# Fitting a minibinder to a LuxR family regulator

The surface this binder covers is a patch of helices and loops on a regulatory LuxR family protein from Actinomycetes. A methionine, a tyrosine and a leucine sit in a row where one helix runs into a loop. Around them are polar side chains, including threonines, histidines and a serine. The binder is a helical miniprotein of 94 residues.

The target, which may be one domain of the full protein: MRRLGIRDRHWTAVPGKPVSGWNSLTHTEQAIAELVAQGLNNKQVAGRMYLSPHTVAHHLRQAFRKLSIASRVELTRIVIERT

The starting binder: SDKAEVMRLAIEAAGRFAEHWRRQLSPDEADRRATRIMDTLLGGFERARTRADLERLIRELRRQVADLIRRSPEARALFEEAKALIERAFRASQ

Predicted starting complex, target first:
Amino acid sequence: MRRLGIRDRHWTAVPGKPVSGWNSLTHTEQAIAELVAQGLNNKQVAGRMYLSPHTVAHHLRQAFRKLSIASRVELTRIVIERT
Amino acid sequence: SDKAEVMRLAIEAAGRFAEHWRRQLSPDEADRRATRIMDTLLGGFERARTRADLERLIRELRRQVADLIRRSPEARALFEEAKALIERAFRASQ
């Protein structure tokens, strides 16, 4: 059974290094994630945040990468579990 | 909640500044500037503990929108509105 490149997502305790997980997201990425968890699609998120849908898609891809997830359902779970 | 209200404030302020930038800049550049404002407000307010922290946050916001407030009374009014709301939210969090 093959392991996918998980090593790029390791948590480190080294001061000054970025952490993984929710705190590795920018504040914009966190705001987008919260709106997605409310069920908004990219066009609706873009309208709420006064951004283009292309910009929203970019931020969402970065959030997925940083959280090591692939779906909006997984993202929604992360947001809900934080509340 | 104060946290949710600060997020709404930051999103609205960034978007209204972006509307001003879109008059002269590409949509991508306006979005990048709006993103910086949003991150500045949310991150700065989350970290602010003292009046001096708050003043630094407001100075950074002013710096980021300096081009707009020089050219537009509407952008200046928006900045003053955002400043007042940030100050109010900070007092409520004490």

All structures and effects on binding here are computed, and none has been tested by experiment.

At the start, the binder's first helix rests M7 against target A31 and E34 and I11 against target M49, while R22 hydrogen bonds to the backbone of target Y50. Its second helix lays D31, T35, M38, D39, L42 and E46 across the patch, from target S52 and T55 at one end to target H27 at the other. Each mutant is made from the best design so far, called the parent, and compared with it.

## E12->L/D31->E

The prediction for E12->L/D31->E: probably a far worse binder. In the parent, binder E12 on the first helix only grazes target Y50. Binder D31, on the second, sits against target L51 and T55 and hydrogen bonds to T55 and to both the side chain and backbone of S52.

The mutant cannot be placed reliably on the target. Glutamate keeps aspartate's charge but is one carbon longer, which may spoil that close fit, although E12->L could also contribute.

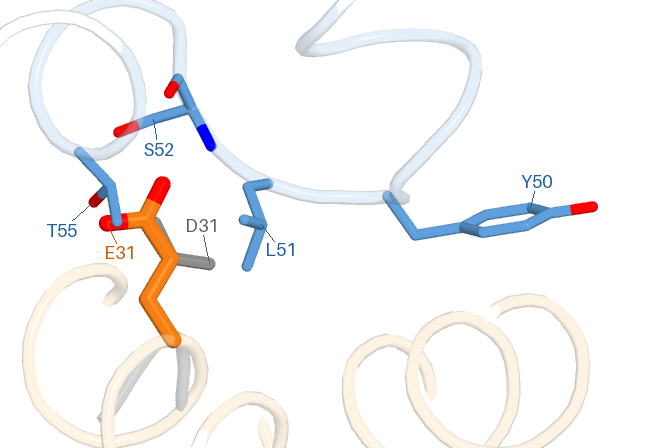
D31->E laid onto the parent's pose, with the old side chain in gray, the new one in orange, and target Y50, L51, S52 and T55 in blue. Here and below, any dashes link polar atoms that lie close in one sampled model; a bond that most other predictions lack is treated as absent in the text.

## D39->G/L42->T

The model says D39->G/L42->T greatly weakens the interface. On the parent's second helix, D39 hydrogen bonds to the side chain and backbone of target T28, and L42 leans on target H27.

No dependable pose emerges for the mutant. Glycine has no side chain to make those bonds, and threonine offers less nonpolar surface than leucine. Both are also poor helix formers, so either change could be responsible.

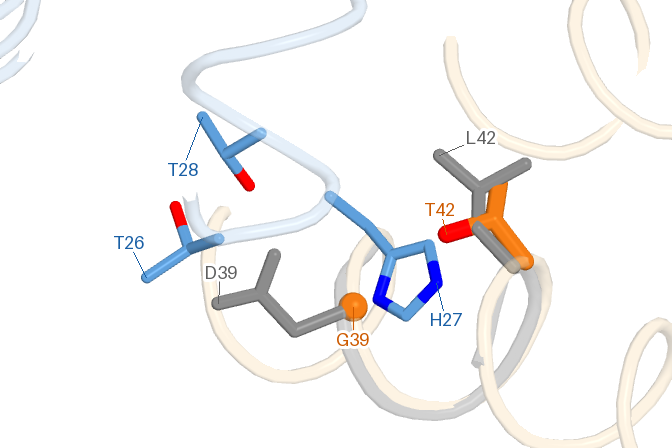
D39->G/L42->T laid onto the parent's pose, beside target T26, H27 and T28.

## M38->L/F45->V

As far as predicted binding goes, M38->L/F45->V is highly beneficial. Both positions lie on the binder's second helix. M38 touches target M49, whereas the new leucine settles against target T28. Binder position 45 makes no lasting contact with either side chain.

Leucine is less flexible than methionine and may fill this space more neatly, while valine could alter how the binder's own helices pack. The contacts alone don't explain so large a gain. Both changes carry forward into the new parent.

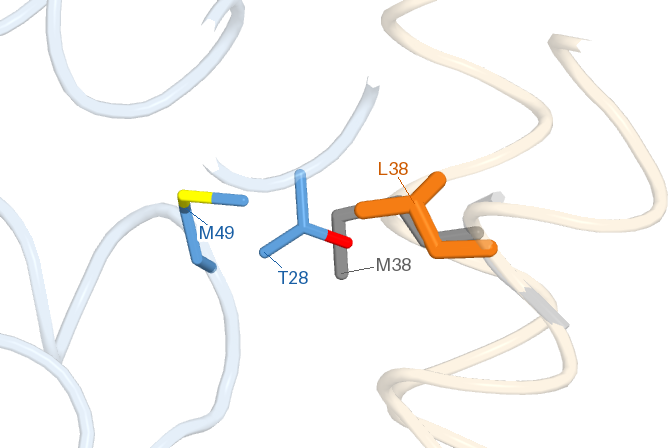
M38->L with target T28 and M49.

## E12->K/T35->D

The E12->K/T35->D mutant is expected to bind far more weakly than its parent. In that parent, binder E12 just brushes target Y50, while T35 on the second helix touches target T28 and hydrogen bonds to target H59.

The model finds no convincing placement for the mutant. Threonine supplies both a methyl group and a hydroxyl, and aspartate replaces them with a charge that may be costly to bury. The charge reversal at binder position 12 could matter too.

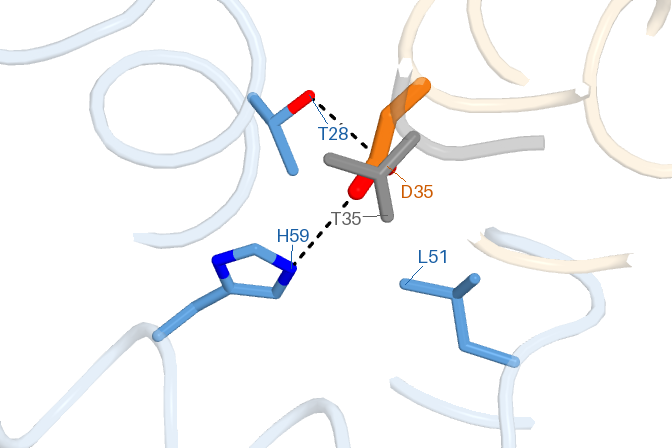
T35->D with target T28, L51 and H59.

## G15->A/D31->E

Computed affinity after G15->A/D31->E turns out much lower. Binder G15, on the first helix, makes only glancing contact with target Y50 in the parent, and D31 holds its hydrogen bonds to target S52 and T55.

The mutant's pose is too uncertain to read contacts from. An added methyl group might crowd the tyrosine, but this is also the second large loss involving glutamate at position 31.

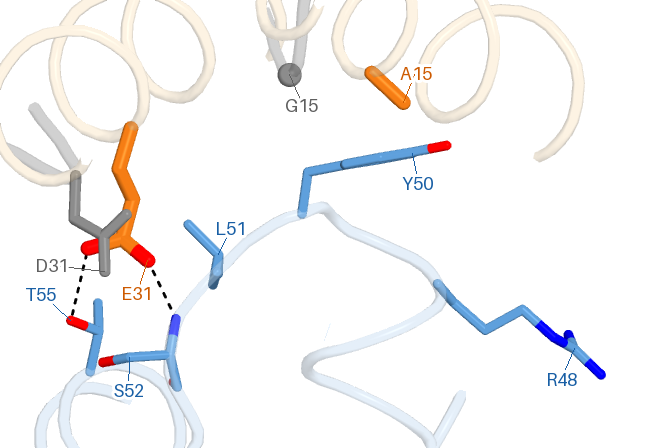
G15->A/D31->E with target R48, Y50, L51, S52 and T55.

## D39->H/G43->S

For D39->H/G43->S, the forecast is a much poorer binder. The changes fall on the second helix, where the parent's D39 bonds to target T28 and G43 skims target H27.

Again there is no trustworthy pose. Histidine can form hydrogen bonds, but its bulky ring is a poor copy of a small carboxylate. Losses with both glycine and histidine suggest that aspartate suits this spot, though neither replacement is tested alone.

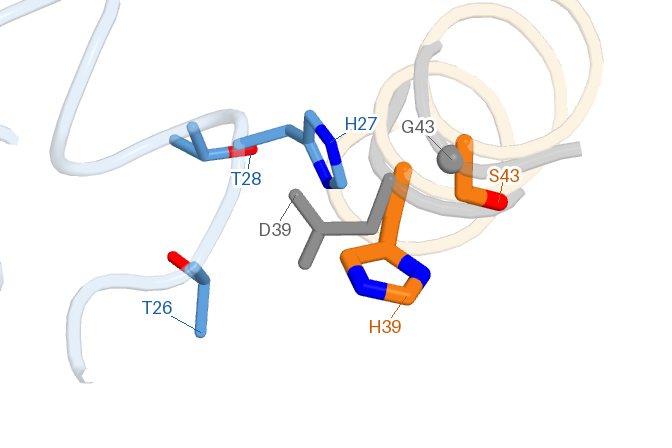
D39->H/G43->S laid onto the parent's pose, near target T26, H27 and T28.

## D31->E/L42->M

According to the model, D31->E/L42->M weakens the interface. Binder M42 rests on target H27 as the leucine does. Binder E31 still reaches target L51 and bonds to T55 and the S52 backbone, but it gives up the bond to the S52 side chain and the packing against T55.

Further along the helix, binder T35 loses target T28 and H59, and binder D39 loses its bond to the T28 backbone. One reading is that the longer glutamate nudges the second helix out of position. The parent stays.

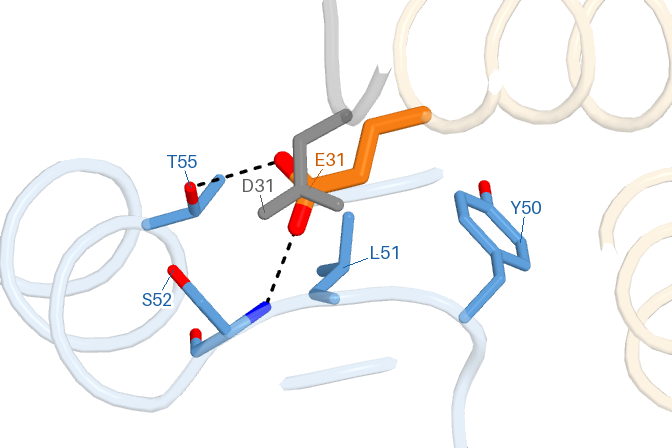
D31->E with target Y50, L51, S52 and T55.

## A34->Q/Q64->M

For binding the target, A34->Q/Q64->M is predicted to be beneficial. Binder A34, on the second helix, has no stable contact with the target. Glutamine reaches across to hydrogen bond with the backbone of target M49 and lies against Y50 and L51.

An amide is a natural partner for exposed backbone at the end of a helix. Binder position 64, on the third helix, stays out of steady contact, so Q34 is the likelier source of the gain, though it isn't isolated. Both changes join the parent.

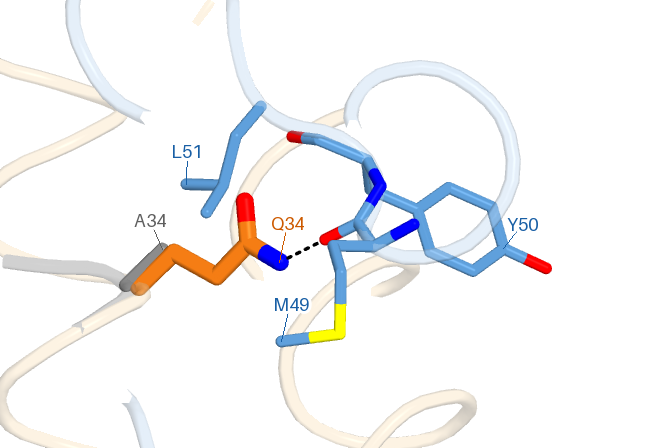
A34->Q with target M49, Y50 and L51.

## M7->F/I11->A

Modelled binding of the M7->F/I11->A mutant is far weaker than the parent's. On the first helix, F7 keeps the methionine's contact with target A31 and adds target M49. Binder I11 covers target M49 and Y50, but alanine scarcely reaches Y50 and leaves M49.

Binder D31 also loses its bond to the target S52 backbone. The ring's extra contact apparently cannot make up for the missing isoleucine.

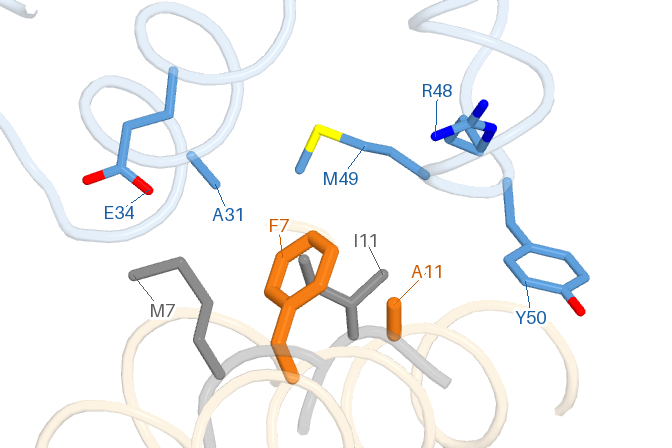
M7->F/I11->A with target A31, E34, R48, M49 and Y50.

## I11->A/R23->L

Predicted affinity drops sharply following I11->A/R23->L. This time binder A11 keeps target M49 but loses Y50. Position 23, also on the first helix, has no regular partner on the target before or after.

Binder D31 lets go of target L51 and the S52 backbone. That hints that bulk at position 11 helps seat the neighboring helix as well as its own.

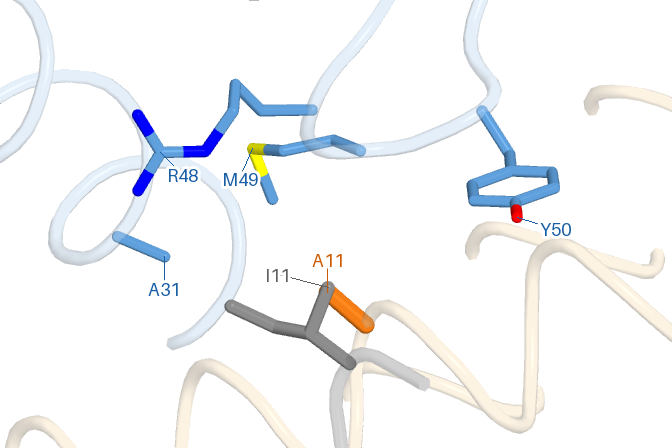
I11->A with target A31, R48, M49 and Y50.

## I11->F/R22->L

The computed verdict on I11->F/R22->L: probably a far worse binder. Binder F11 retains target M49 and Y50 and adds A31. Further along the first helix, leucine cannot replace the hydrogen bond from R22 to the target Y50 backbone.

The cost may come from that lost bond, from a ring too large for the space, or from both. Touching more residues does not guarantee a better fit.

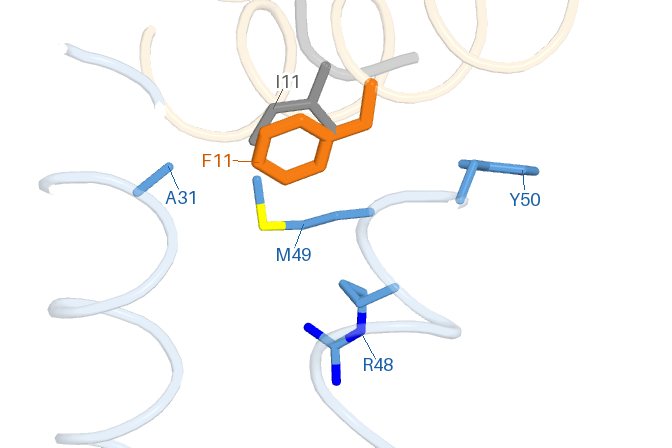
I11->F with target A31, R48, M49 and Y50.

## E19->Q/D28->E

The model says E19->Q/D28->E leaves the interface about as strong as before. On the first helix, neutral Q19 lies against target Y50, which the glutamate only brushes. On the second, D28 has a faint contact with target H54 that E28 does not maintain.

Both positions seem peripheral enough to accept conservative changes, although small opposing effects could cancel. Neither change is kept.

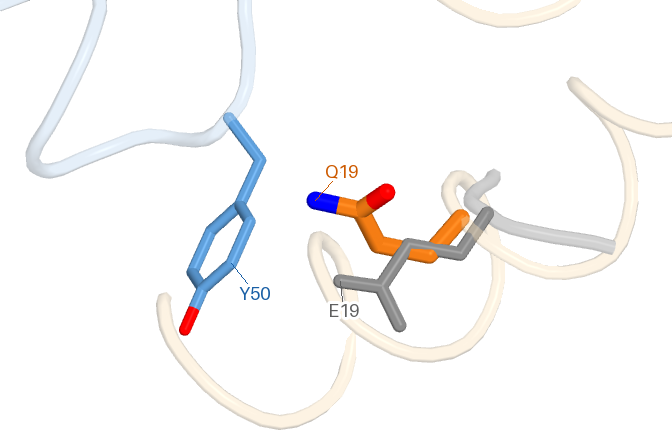
E19->Q with target Y50.

## I11->A/D28->E

In terms of expected binding, I11->A/D28->E is detrimental. Binder A11 holds target M49 but not Y50, and E28 loses the slight touch on target H54. Binder E12 now packs against Y50, which is evidently not enough to compensate.

As in both earlier A11 mutants, binder D31 loses its bond to the target S52 backbone. Since D28->E also appears in a neutral mutant, the alanine is the stronger suspect.

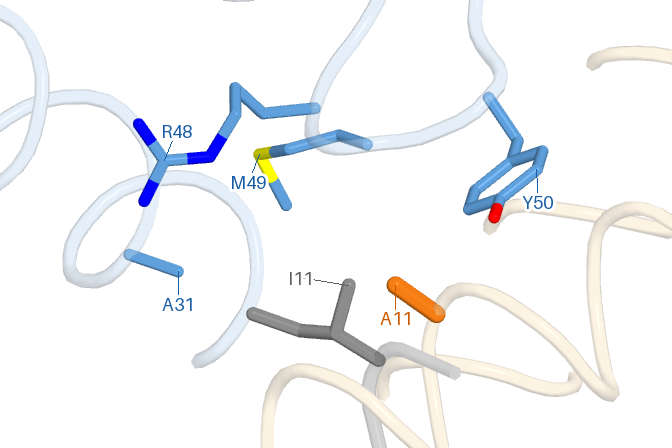
I11->A beside target A31, R48, M49 and Y50.

## I11->V/D31->E

The I11->V/D31->E mutant binds less strongly than the parent in the model. Valine, one carbon smaller than isoleucine, keeps target M49 and loses Y50, which binder E19 now contacts.

Binder E31 preserves most of the aspartate's interactions but again misses the side chain of target S52. Both changes are chemically mild, yet each gives up a contact, suggesting that exact size matters here.

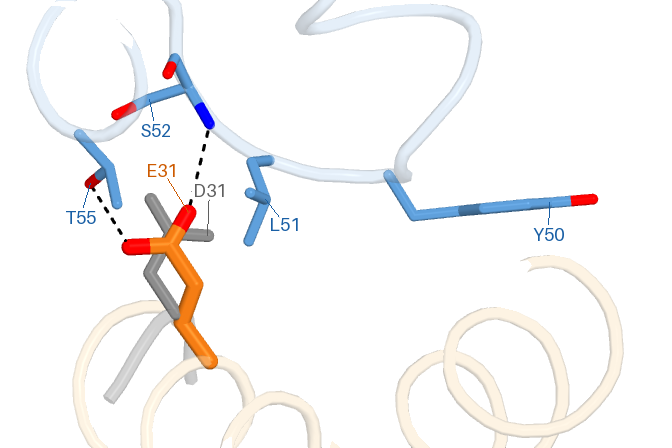
D31->E beside target Y50, L51, S52 and T55.

## R22->L/G43->M

With R22->L/G43->M, computed affinity comes out far lower. Binder L22 again forfeits the hydrogen bond to the target Y50 backbone. On the second helix, M43 presses against target H27, which the glycine hardly meets.

Both mutants containing L22 fare badly, which casts suspicion on that change. Methionine may also intrude where glycine lets the helix sit close to the target.

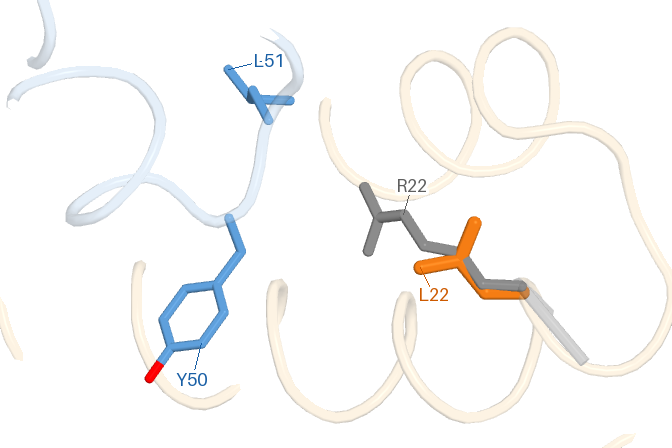
R22->L with target Y50 and L51.

## M7->F/W21->K

The prediction for M7->F/W21->K: probably a better binder. Both changes are on the first helix. F7 gives up the methionine's packing on target A31 and only grazes target E34, while position 21 has no steady contact as tryptophan or lysine.

The interface rearranges elsewhere. Binder A18 gains target Y50, and binder L38 moves from target T28 to M49 and L51, more natural partners for a leucine. Binder I11 and R22 both lose their contacts with Y50, so the R22 hydrogen bond is dispensable, at least here.

Better nonpolar packing may explain the gain, but neither change can take sole credit. The result also suggests that I11->A drives the earlier loss with F7. This mutant becomes the parent.

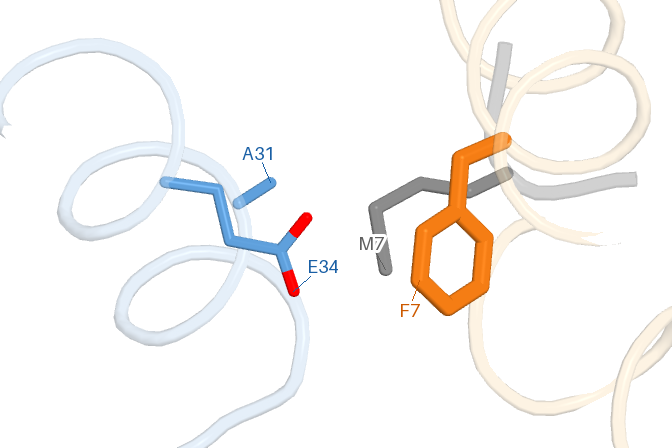
M7->F with target A31 and E34.

## G15->A/G43->I

In the model, G15->A/G43->I weakens the interface severely. The two binder glycines, one on each contacting helix, only skim the target. Their replacements make fuller contact, A15 with target Y50 and I43 with target H27.

Added contacts don't explain a loss by themselves. Possibly the new side chains act as wedges against these rings. That would fit the poor showing of every mutant that replaces either glycine, though each carries a second change.

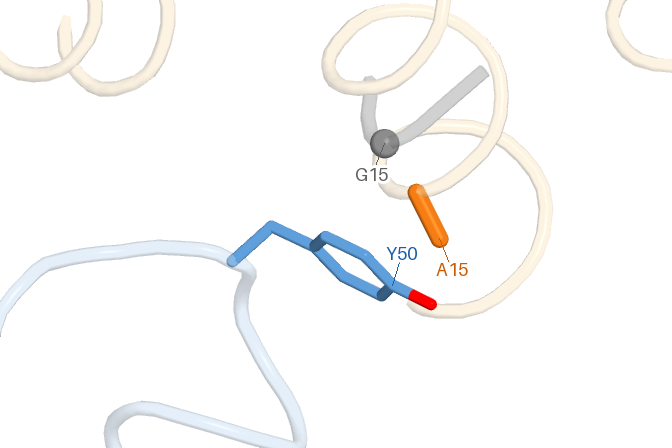
G15->A with target Y50.

## What this target wants from a binder

The best design overall is the M7->F/W21->K mutant, which also inherits M38->L/F45->V and A34->Q/Q64->M. It is predicted to bind far better than the starting design, and its interface is modelled with confidence.

Its sequence: SDKAEVFRLAIEAAGRFAEHKRRQLSPDEADRRQTRILDTLLGGVERARTRADLERLIRELRRMVADLIRRSPEARALFEEAKALIERAFRASQ

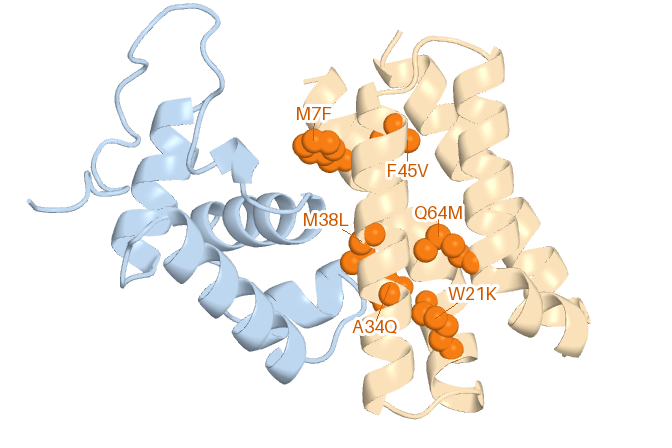
The whole final complex, with the target in pale blue, the binder in pale orange, and side chains that differ from the start as orange spheres.

The predictions favor nonpolar cover over target M49, Y50 and L51. Binder I11 sits on M49, A18 on Y50, and L38 on M49 and L51. A glutamine at binder position 34 packs into the same stretch and bonds to its backbone, while binder E12 hydrogen bonds to Y50.

They also favor a row of well-sized side chains along the binder's second helix: aspartate at 31 for target S52 and T55, threonine at 35 for target H59, and aspartate at 39 for target T28. At the end of that row, binder L42 packs against target H27 and binder E46 hydrogen bonds to it.

Because the changes come in pairs, advice on any single position is an inference. The most consistent warnings are against lengthening binder D31, resizing I11, replacing D39, and adding side chains at G15 or G43. Leucine at 22 and aspartate at 35 also look risky. On this surface, the predictions favor added contacts that leave the second helix's hydrogen bonds in place and keep positions 15 and 43 small.